# Substitutions in a minibinder against a Mesorhizobium receiver domain protein

The target was a response regulator receiver domain-containing protein from Mesorhizobium.

Target sequence: MPILSMSRIVWALRKHTDPSGELIKSDDVRPRSNYRRLNEVAMPWIMAERCISVAVVDDDESVRRALARLLRSESIEVTGFGSGTEFLEGFSSIELHCVILDLHMPNLDGFDVLRHFARLRYRCPVIVMTGHDSTKARAESFALGAVKYLAKPFDAELLVTMIRQIAADGEARS

Starting binder: MTRRERRRAFRRARRRFRRVLRSMPLSDEISEGETQFLLLIIFGEPTPEAYALVDEALAEYEARRAAA

Here is the predicted structure of the unmutated complex.
């Protein structure tokens, strides 16, 4: 067994060692099914047209790469951005179903990104994630237009479910 | 969450871990930081079983890399 680094131990302790993710604002995470209501058995070759595309914006390369590996294993396309600046320069060239946005990045942080989206009236849903959870950060994220808020580390299955629900809601509106 | 529900979630997370490892580009090395974050979000608790599954997945990755 590889020896755990102090960063791993500190990260796990910061989560409060609670697998439930009670810091997550739940909007009923046990819905029937928000995915694949279409006749997926009859149309397997059409499923590729419904591929969910997500941006991950986080200055931590390990988190970005880990999320890309996780989401791609669930057939979700992922584009990673290492900064708020990089994201704001690149997002309009990509059709995105949602954005997973870290709040605390150097220079241009996640709140700055959310303010920029509000100014532009950009409607792509944003899931916020943060390693420095607080009541104030959560409230401000929602006030600026985030649709979900997750404290790191979060439940991987919950994140995937949220993404699929968001994508399904977006298709129903179009 | 009951112990039985946790075991089922654990098995699902293990399958996802294997899928993630199979999906990664072979040209890229898996970093320890990526592995640590995936461990935390998939398993939630750092149990001996979780670490053993990670070690098993890494051993499979190393074997495939050596065979290529």

All structures and outcomes here were computed rather than measured, with each effect judged by comparing predicted interfaces.

## 1. Position 34

Changing glutamate 34 to tyrosine, in the binder's second helix, made predicted affinity much lower. Glu34 had rested against target Ser62, Arg65 and Arg69, forming salt bridges with both arginines, whereas the variant could not be placed reliably on the target. Tyrosine is bulky and neutral, so the loss of charge pairing was a likely cause. The starting design remained the current lead.

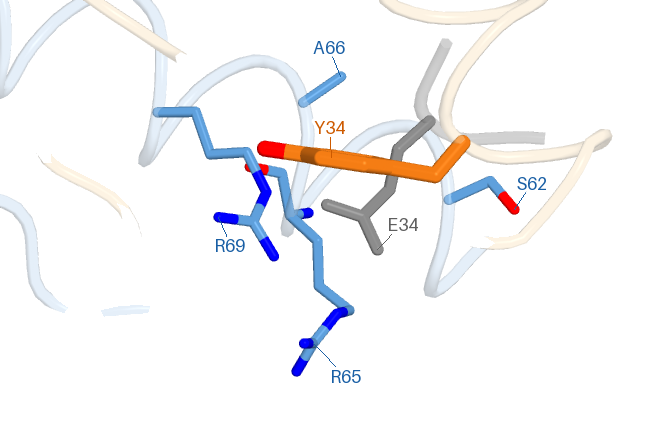
Glutamate 34 (gray) to tyrosine (orange), overlaid on the earlier pose, with target Ser62, Arg65, Ala66 and Arg69 in blue. Only one of the repeated predictions is pictured each time, with dashes for its possible hydrogen bonds; the text follows the consensus of the predictions, so the two can differ.

## 2. Positions 42 and 55

With isoleucine 42 to serine in the second helix and aspartate 55 to glutamate in the third, the binder was predicted to bind much more tightly. Ile42 had only grazed target Ala156, and neither new residue held a stable contact. The binder shifted, bringing its Arg16 against target Leu70, while its Asp28 lost a salt bridge to target Arg65 and its Glu34 stopped packing against target Arg69. These contacts did not readily explain so large a gain. The variant became the current lead.

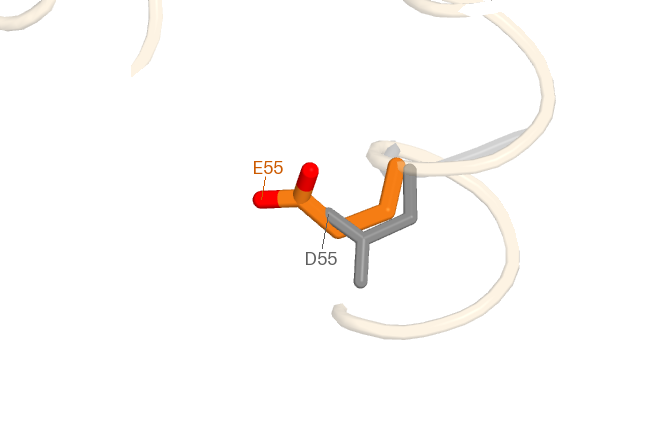
Aspartate 55 to glutamate, with the old binder overlaid on the new pose and no target residue near enough to draw.

## 3. Position 41

The substitution of isoleucine 41 to threonine, in the second helix, gave a variant predicted to bind far worse. Ile41 had nestled against target Phe154 and Ala156 and shared a main-chain hydrogen bond with the alanine. No dependable pose emerged with threonine, which is smaller and more polar and probably covered this hydrophobic patch poorly. It was not kept.

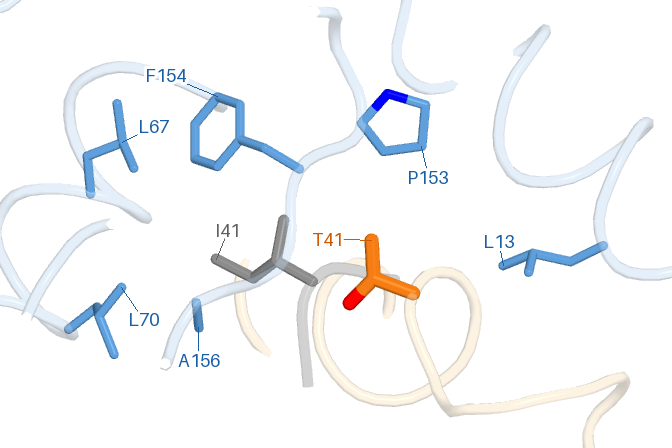
Isoleucine 41 to threonine on the earlier pose, near target Leu67, Leu70, Pro153, Phe154 and Ala156.

## 4. Positions 27 and 51

Serine 27 to proline, in the loop after the first helix, was paired with tyrosine 51 to phenylalanine in the third helix, and predicted affinity was far lower. Neither original residue touched the target consistently in the current lead, so lost contacts did not explain why the variant's placement became uncertain. Proline may have distorted the loop, or the tyrosine hydroxyl may have mattered indirectly. Both substitutions were dropped.

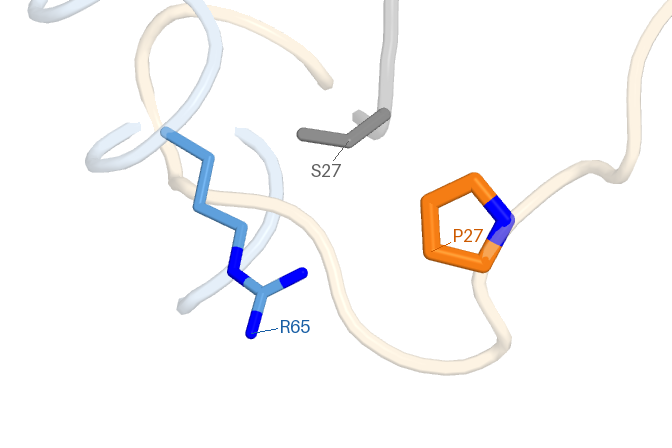
Serine 27 to proline on the earlier pose, with target Arg65.

## 5. Positions 7, 24 and 37

This variant combined arginine 7 to leucine, methionine 24 to arginine and phenylalanine 37 to tyrosine, and was predicted to bind much more weakly. Binder Arg7, in the first helix, had no lasting contact. The loop residue Met24 had leaned on target Arg69, and Phe37, in the second helix, had sat among target Val63, Ala66, Leu67 and Phe154.

The variant had no reliable pose and was discarded. A positive charge beside an arginine and a hydroxyl in a nonpolar pocket could each have been costly, but their effects could not be separated.

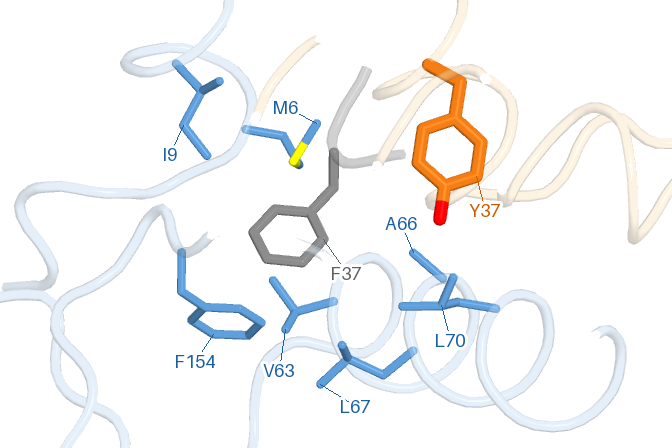
Phenylalanine 37 to tyrosine on the earlier pose, among target Val63, Ala66, Leu67, Leu70 and Phe154.

## 6. Positions 1, 29 and 55

After methionine 1 to glutamine, glutamate 29 to proline and glutamate 55 to aspartate, predicted affinity was higher. Binder positions 1, at the chain's start, and 55 had no stable contact before or after. The loop backbone at position 29, already hydrogen-bonded to target Arg69, now reached Arg65 too, and in the shifted pose binder Asp28 regained its salt bridge to target Arg65. Proline may have stiffened the loop in a useful shape, though it was not tested alone. All three substitutions entered the current lead.

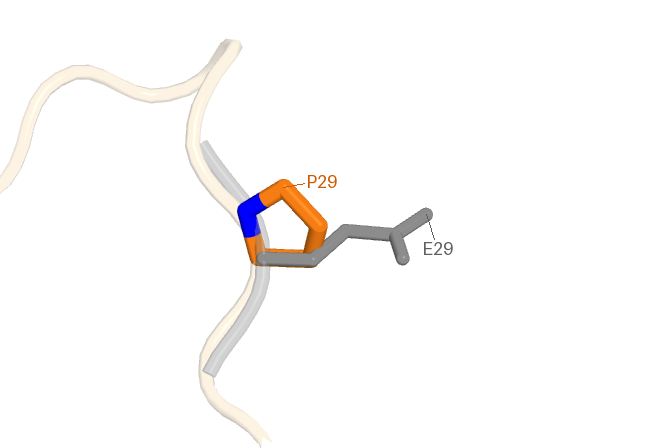
Glutamate 29 to proline, with the old binder overlaid on the new pose and no target residue within drawing range.

## 7. Positions 41 and 46

A variant carrying isoleucine 41 to leucine and proline 46 to arginine was predicted to bind much worse. As the binder moved, Leu41 kept the contact with target Phe154 and the main-chain hydrogen bond to target Ala156, but no longer packed against that alanine. Position 46, in the loop before the third helix, had no regular partner in either form. Leucine's different branching may have fitted less well, or removing proline may have loosened the loop. The current lead stood.

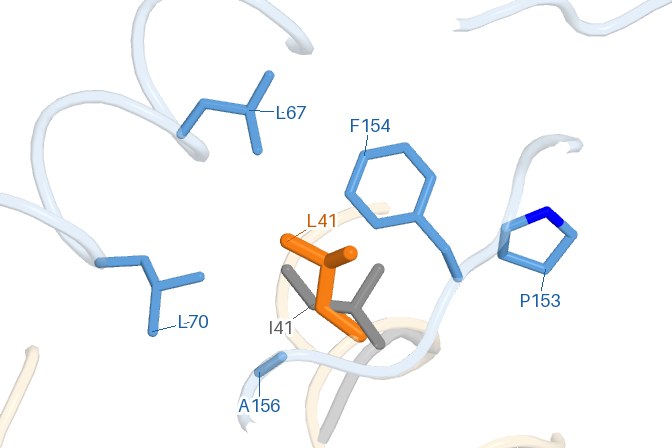
Isoleucine 41 to leucine, beside target Leu67, Leu70, Pro153, Phe154 and Ala156.

## 8. Positions 37 and 51

Phenylalanine 37 to valine together with tyrosine 51 to valine left predicted affinity far lower. In the current lead, Phe37 lay against target Val63, Ala66 and Leu67, and Tyr51 against target Met6. The variant could not be docked with confidence and was set aside. Shrinking two aromatic residues at once perhaps removed too much packing, at the interface or within the binder, but neither could be blamed alone.

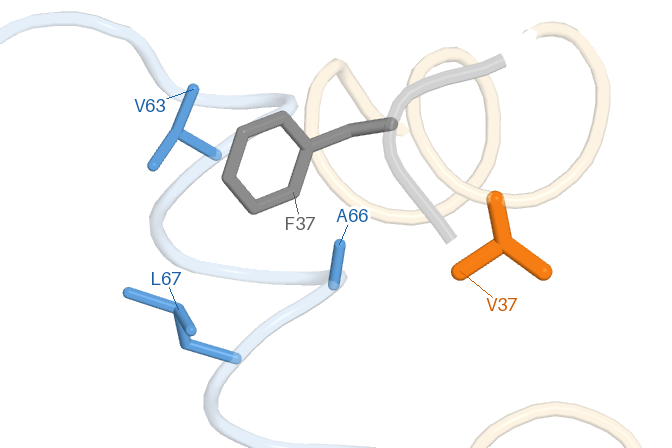
Phenylalanine 37 to valine on the earlier pose, with target Val63, Ala66 and Leu67.

## 9. Position 42

With serine 42 to isoleucine, which restored the starting residue, the binder was predicted to bind better. Ser42 had made no stable contact, and Ile42 just brushed target Ala156. The pose shifted, and binder Arg12 and Arg16 lost their contacts with target Glu157.

Extra nonpolar surface beside binder Ile41 may have helped, although so light a touch was a thin explanation. The result suggested that serine had not driven the gain in variant 2, or that its effect depended on the surrounding sequence. This variant became the current lead.

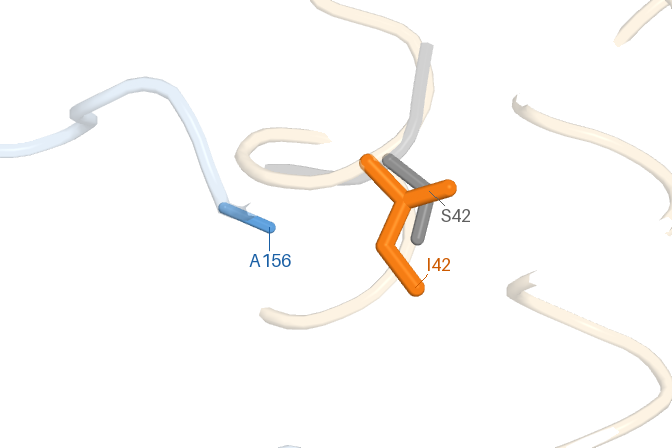
Serine 42 to isoleucine near target Ala156, with the old binder overlaid on the new pose.

## 10. Positions 33, 34 and 48

Glycine 33 to threonine, glutamate 34 to tyrosine and proline 48 to phenylalanine produced a variant predicted to bind far more weakly. Gly33, in the second helix, had skimmed target Ser62, Glu34 had paired with target Arg65 and Arg69, and Pro48, in the third helix, had no consistent contact. No trustworthy pose remained. Tyr34 alone had had the same effect in variant 1, so the lost salt bridges may have been enough. None of the three was kept.

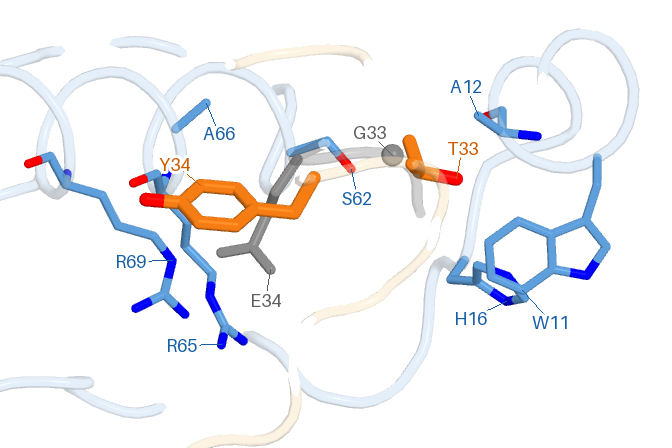
Glutamate 34 to tyrosine and glycine 33 to threonine on the earlier pose, near target Trp11, Ser62, Arg65 and Arg69.

## 11. Positions 24, 30 and 48

When methionine 24 to isoleucine, isoleucine 30 to aspartate and proline 48 to leucine were combined, predicted affinity was much lower. Ile24 still met target Arg69, but Asp30 lacked the faint contact that the loop's Ile30 had made with it. Leu48 reached target Leu23.

In the new pose, the binder's first helix regained contacts with target Glu157, and its Arg19 hydrogen-bonded to the backbone of target Ser73. However, binder Val20 and Ser23 left that serine, and binder Asp28 lost its salt bridge to target Arg69. A charge replacing the nonpolar Ile30 may have rearranged the loop. The current lead was unchanged.

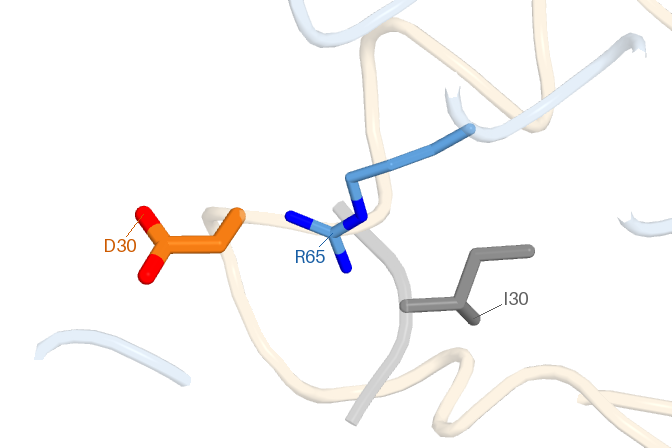
Isoleucine 30 to aspartate near target Arg65, with the old binder overlaid on the new pose.

## 12. Position 55

The single substitution of aspartate 55 to leucine was predicted to make the design bind much worse. In the current lead, Asp55 formed a salt bridge with target Arg8, while leucine found no stable partner. The binder also moved: its Arg16 lost target Leu70 and Glu74, and its Val20 lost target Arg69, although its Asp28 gained a backbone hydrogen bond to that arginine. An acidic residue here probably helped hold the whole binder in position, and aspartate stayed.

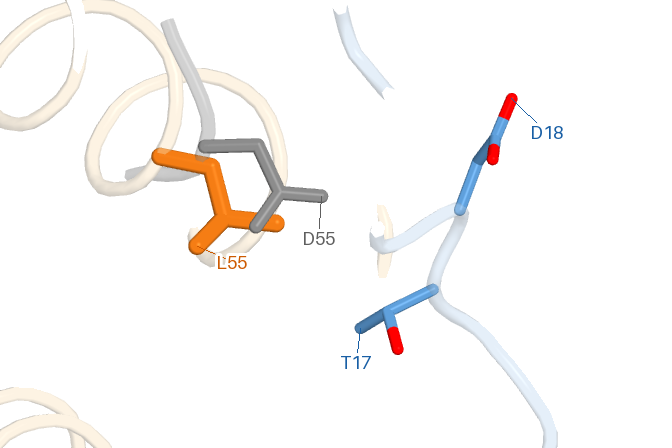
Aspartate 55 to leucine near target Thr17 and Asp18, with the old binder overlaid on the new pose.

## 13. Position 32

Changing glutamate 32 to serine, in the second helix, left predicted affinity about the same. Neither side chain engaged the target consistently, which may explain the tolerance. A shift in pose brought binder Arg12 and Arg16 back to target Glu157 without evident benefit. The substitution was not carried forward.

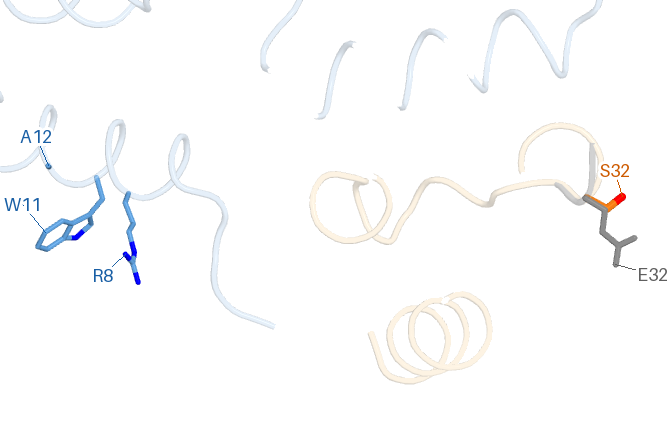
Glutamate 32 to serine, with target Arg8, Trp11 and Ala12.

## 14. Positions 24, 34 and 41

Methionine 24 to glutamine, glutamate 34 to tryptophan and isoleucine 41 to lysine came together in a variant predicted to bind much more weakly. Met24 had touched target Arg69, Glu34 had bridged target Arg65 and Arg69, and Ile41 had covered target Pro153, Phe154 and Ala156. The variant found no convincing placement and was dropped. Losing the acid and putting a charge on a nonpolar patch were both plausible causes, in line with variants 1 and 3.

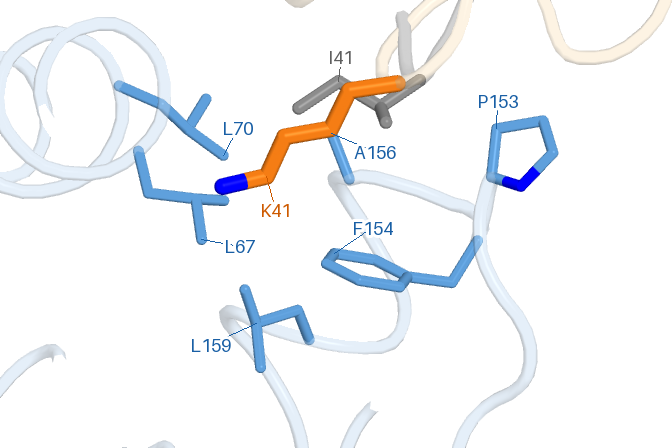
Isoleucine 41 to lysine on the earlier pose, among target Leu67, Leu70, Pro153, Phe154 and Ala156.

## 15. Positions 19 and 24

With arginine 19 to isoleucine and methionine 24 to tyrosine, predicted affinity was lower. Arg19, in the first helix, had lain against target Ser73 and formed a salt bridge with target Glu74, but Ile19 only grazed the serine. Tyr24 preserved the contact with target Arg69. Binder Val20 and Ser23 slid off target Ser73, with Ser23 gaining a backbone hydrogen bond to target Arg69. The lost charge pair may have loosened this helix, though the bulkier tyrosine could also have contributed. Neither was retained.

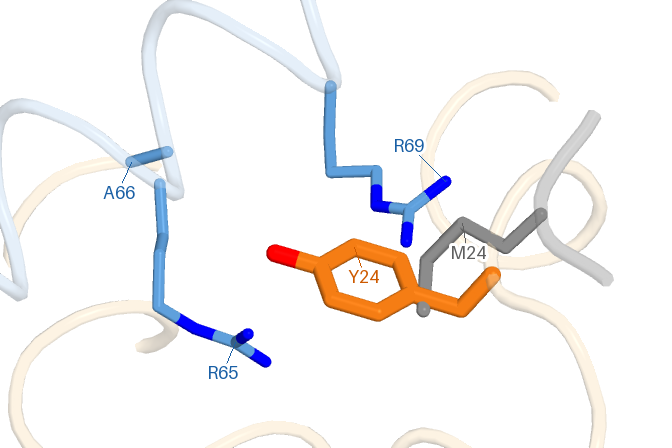
Methionine 24 to tyrosine, beside target Arg65, Ala66 and Arg69.

## 16. Positions 19, 34 and 55

The variant with arginine 19 to glutamate, glutamate 34 to arginine and aspartate 55 to threonine was predicted to bind far worse. Each original residue had formed salt bridges: Arg19 with target Glu74, Glu34 with target Arg65 and Arg69, and Asp55 with target Arg8. Two charges were reversed and the third removed, so repulsion and lost attraction probably explained the lack of a reliable pose. The current lead was kept.

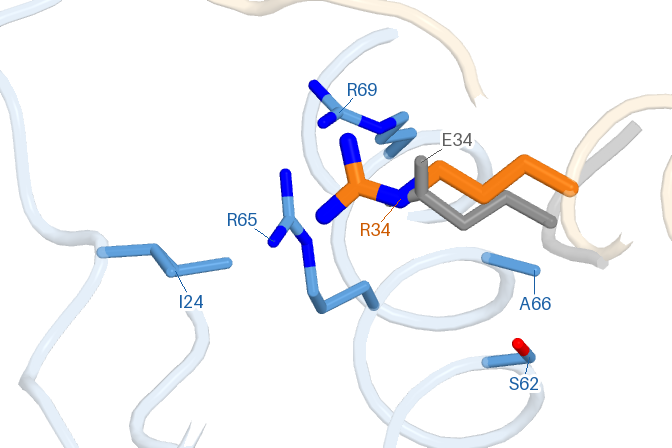
Glutamate 34 to arginine on the earlier pose, near target Ser62, Arg65, Ala66 and Arg69.

## 17. Positions 28 and 37

Aspartate 28 to glutamine with phenylalanine 37 to valine gave a variant predicted to bind about as well as the current lead. Loop residue Asp28 had paired with target Arg65 and Arg69, whereas Gln28 only brushed the latter. Val37 kept target Val63 and Ala66 and added Ser62, but did not reach Leu67, Lys152 or Phe154. As the pose adjusted, binder Leu40 met target Trp11, binder Leu40 and Ile41 left target Pro153, and binder Glu34 left target Ser62.

The new packing may have offset the losses. Valine was thus tolerable here, suggesting that variant 8 had suffered from Val51, from the pairing, or from its Ser42 background. These substitutions were not adopted.

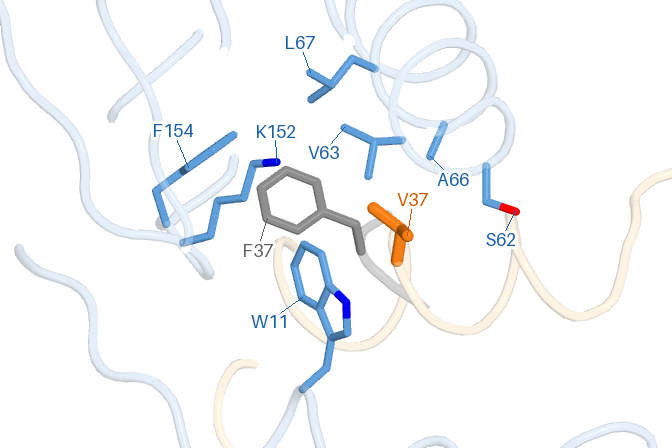
Phenylalanine 37 to valine, with target Trp11, Ser62, Val63, Ala66, Leu67, Lys152 and Phe154.

## The final design and what the predictions favored

The best design overall was variant 9, predicted to bind much more tightly than the start. Because positions 42 and 55 had reverted, it differed only by methionine 1 to glutamine and glutamate 29 to proline.

Final binder: QTRRERRRAFRRARRRFRRVLRSMPLSDPISEGETQFLLLIIFGEPTPEAYALVDEALAEYEARRAAA

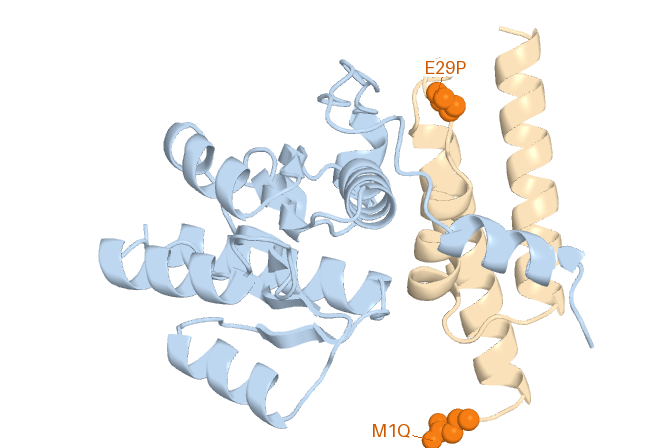
The final complex, with the target pale blue, the binder pale orange and the side chains that differ from the start as orange spheres.

The predictions favored a nonpolar center surrounded by matched charges. The clearest evidence, from single substitutions, supported isoleucine at binder position 41 against target Pro153, Phe154 and Ala156, glutamate at 34 between target Arg65 and Arg69, and an acid at 55 facing target Arg8. Isoleucine also outperformed serine at 42 when compared directly.

Binder position 37 appeared to need a hydrophobic side chain over target Val63 and Ala66, though not necessarily a ring. Combined substitutions gave less certain support for proline at 29, beside target Arg69, and arginine at 19, opposite target Glu74. Binder Arg16, Val20, Ser23, Leu38 and Leu40 also lined the modelled interface but were never varied. Binder Glu32, the Asp28 salt bridges and contacts with target Glu157 seemed dispensable in the settings tried.

The predictions disfavored aromatic or positive residues at binder position 34, polar or charged residues at 41, and loss of the acid at 55. Replacements of binder Met24 or Tyr51, and even leucine at 41, appeared only in variants with lower predicted affinity, although always alongside other substitutions.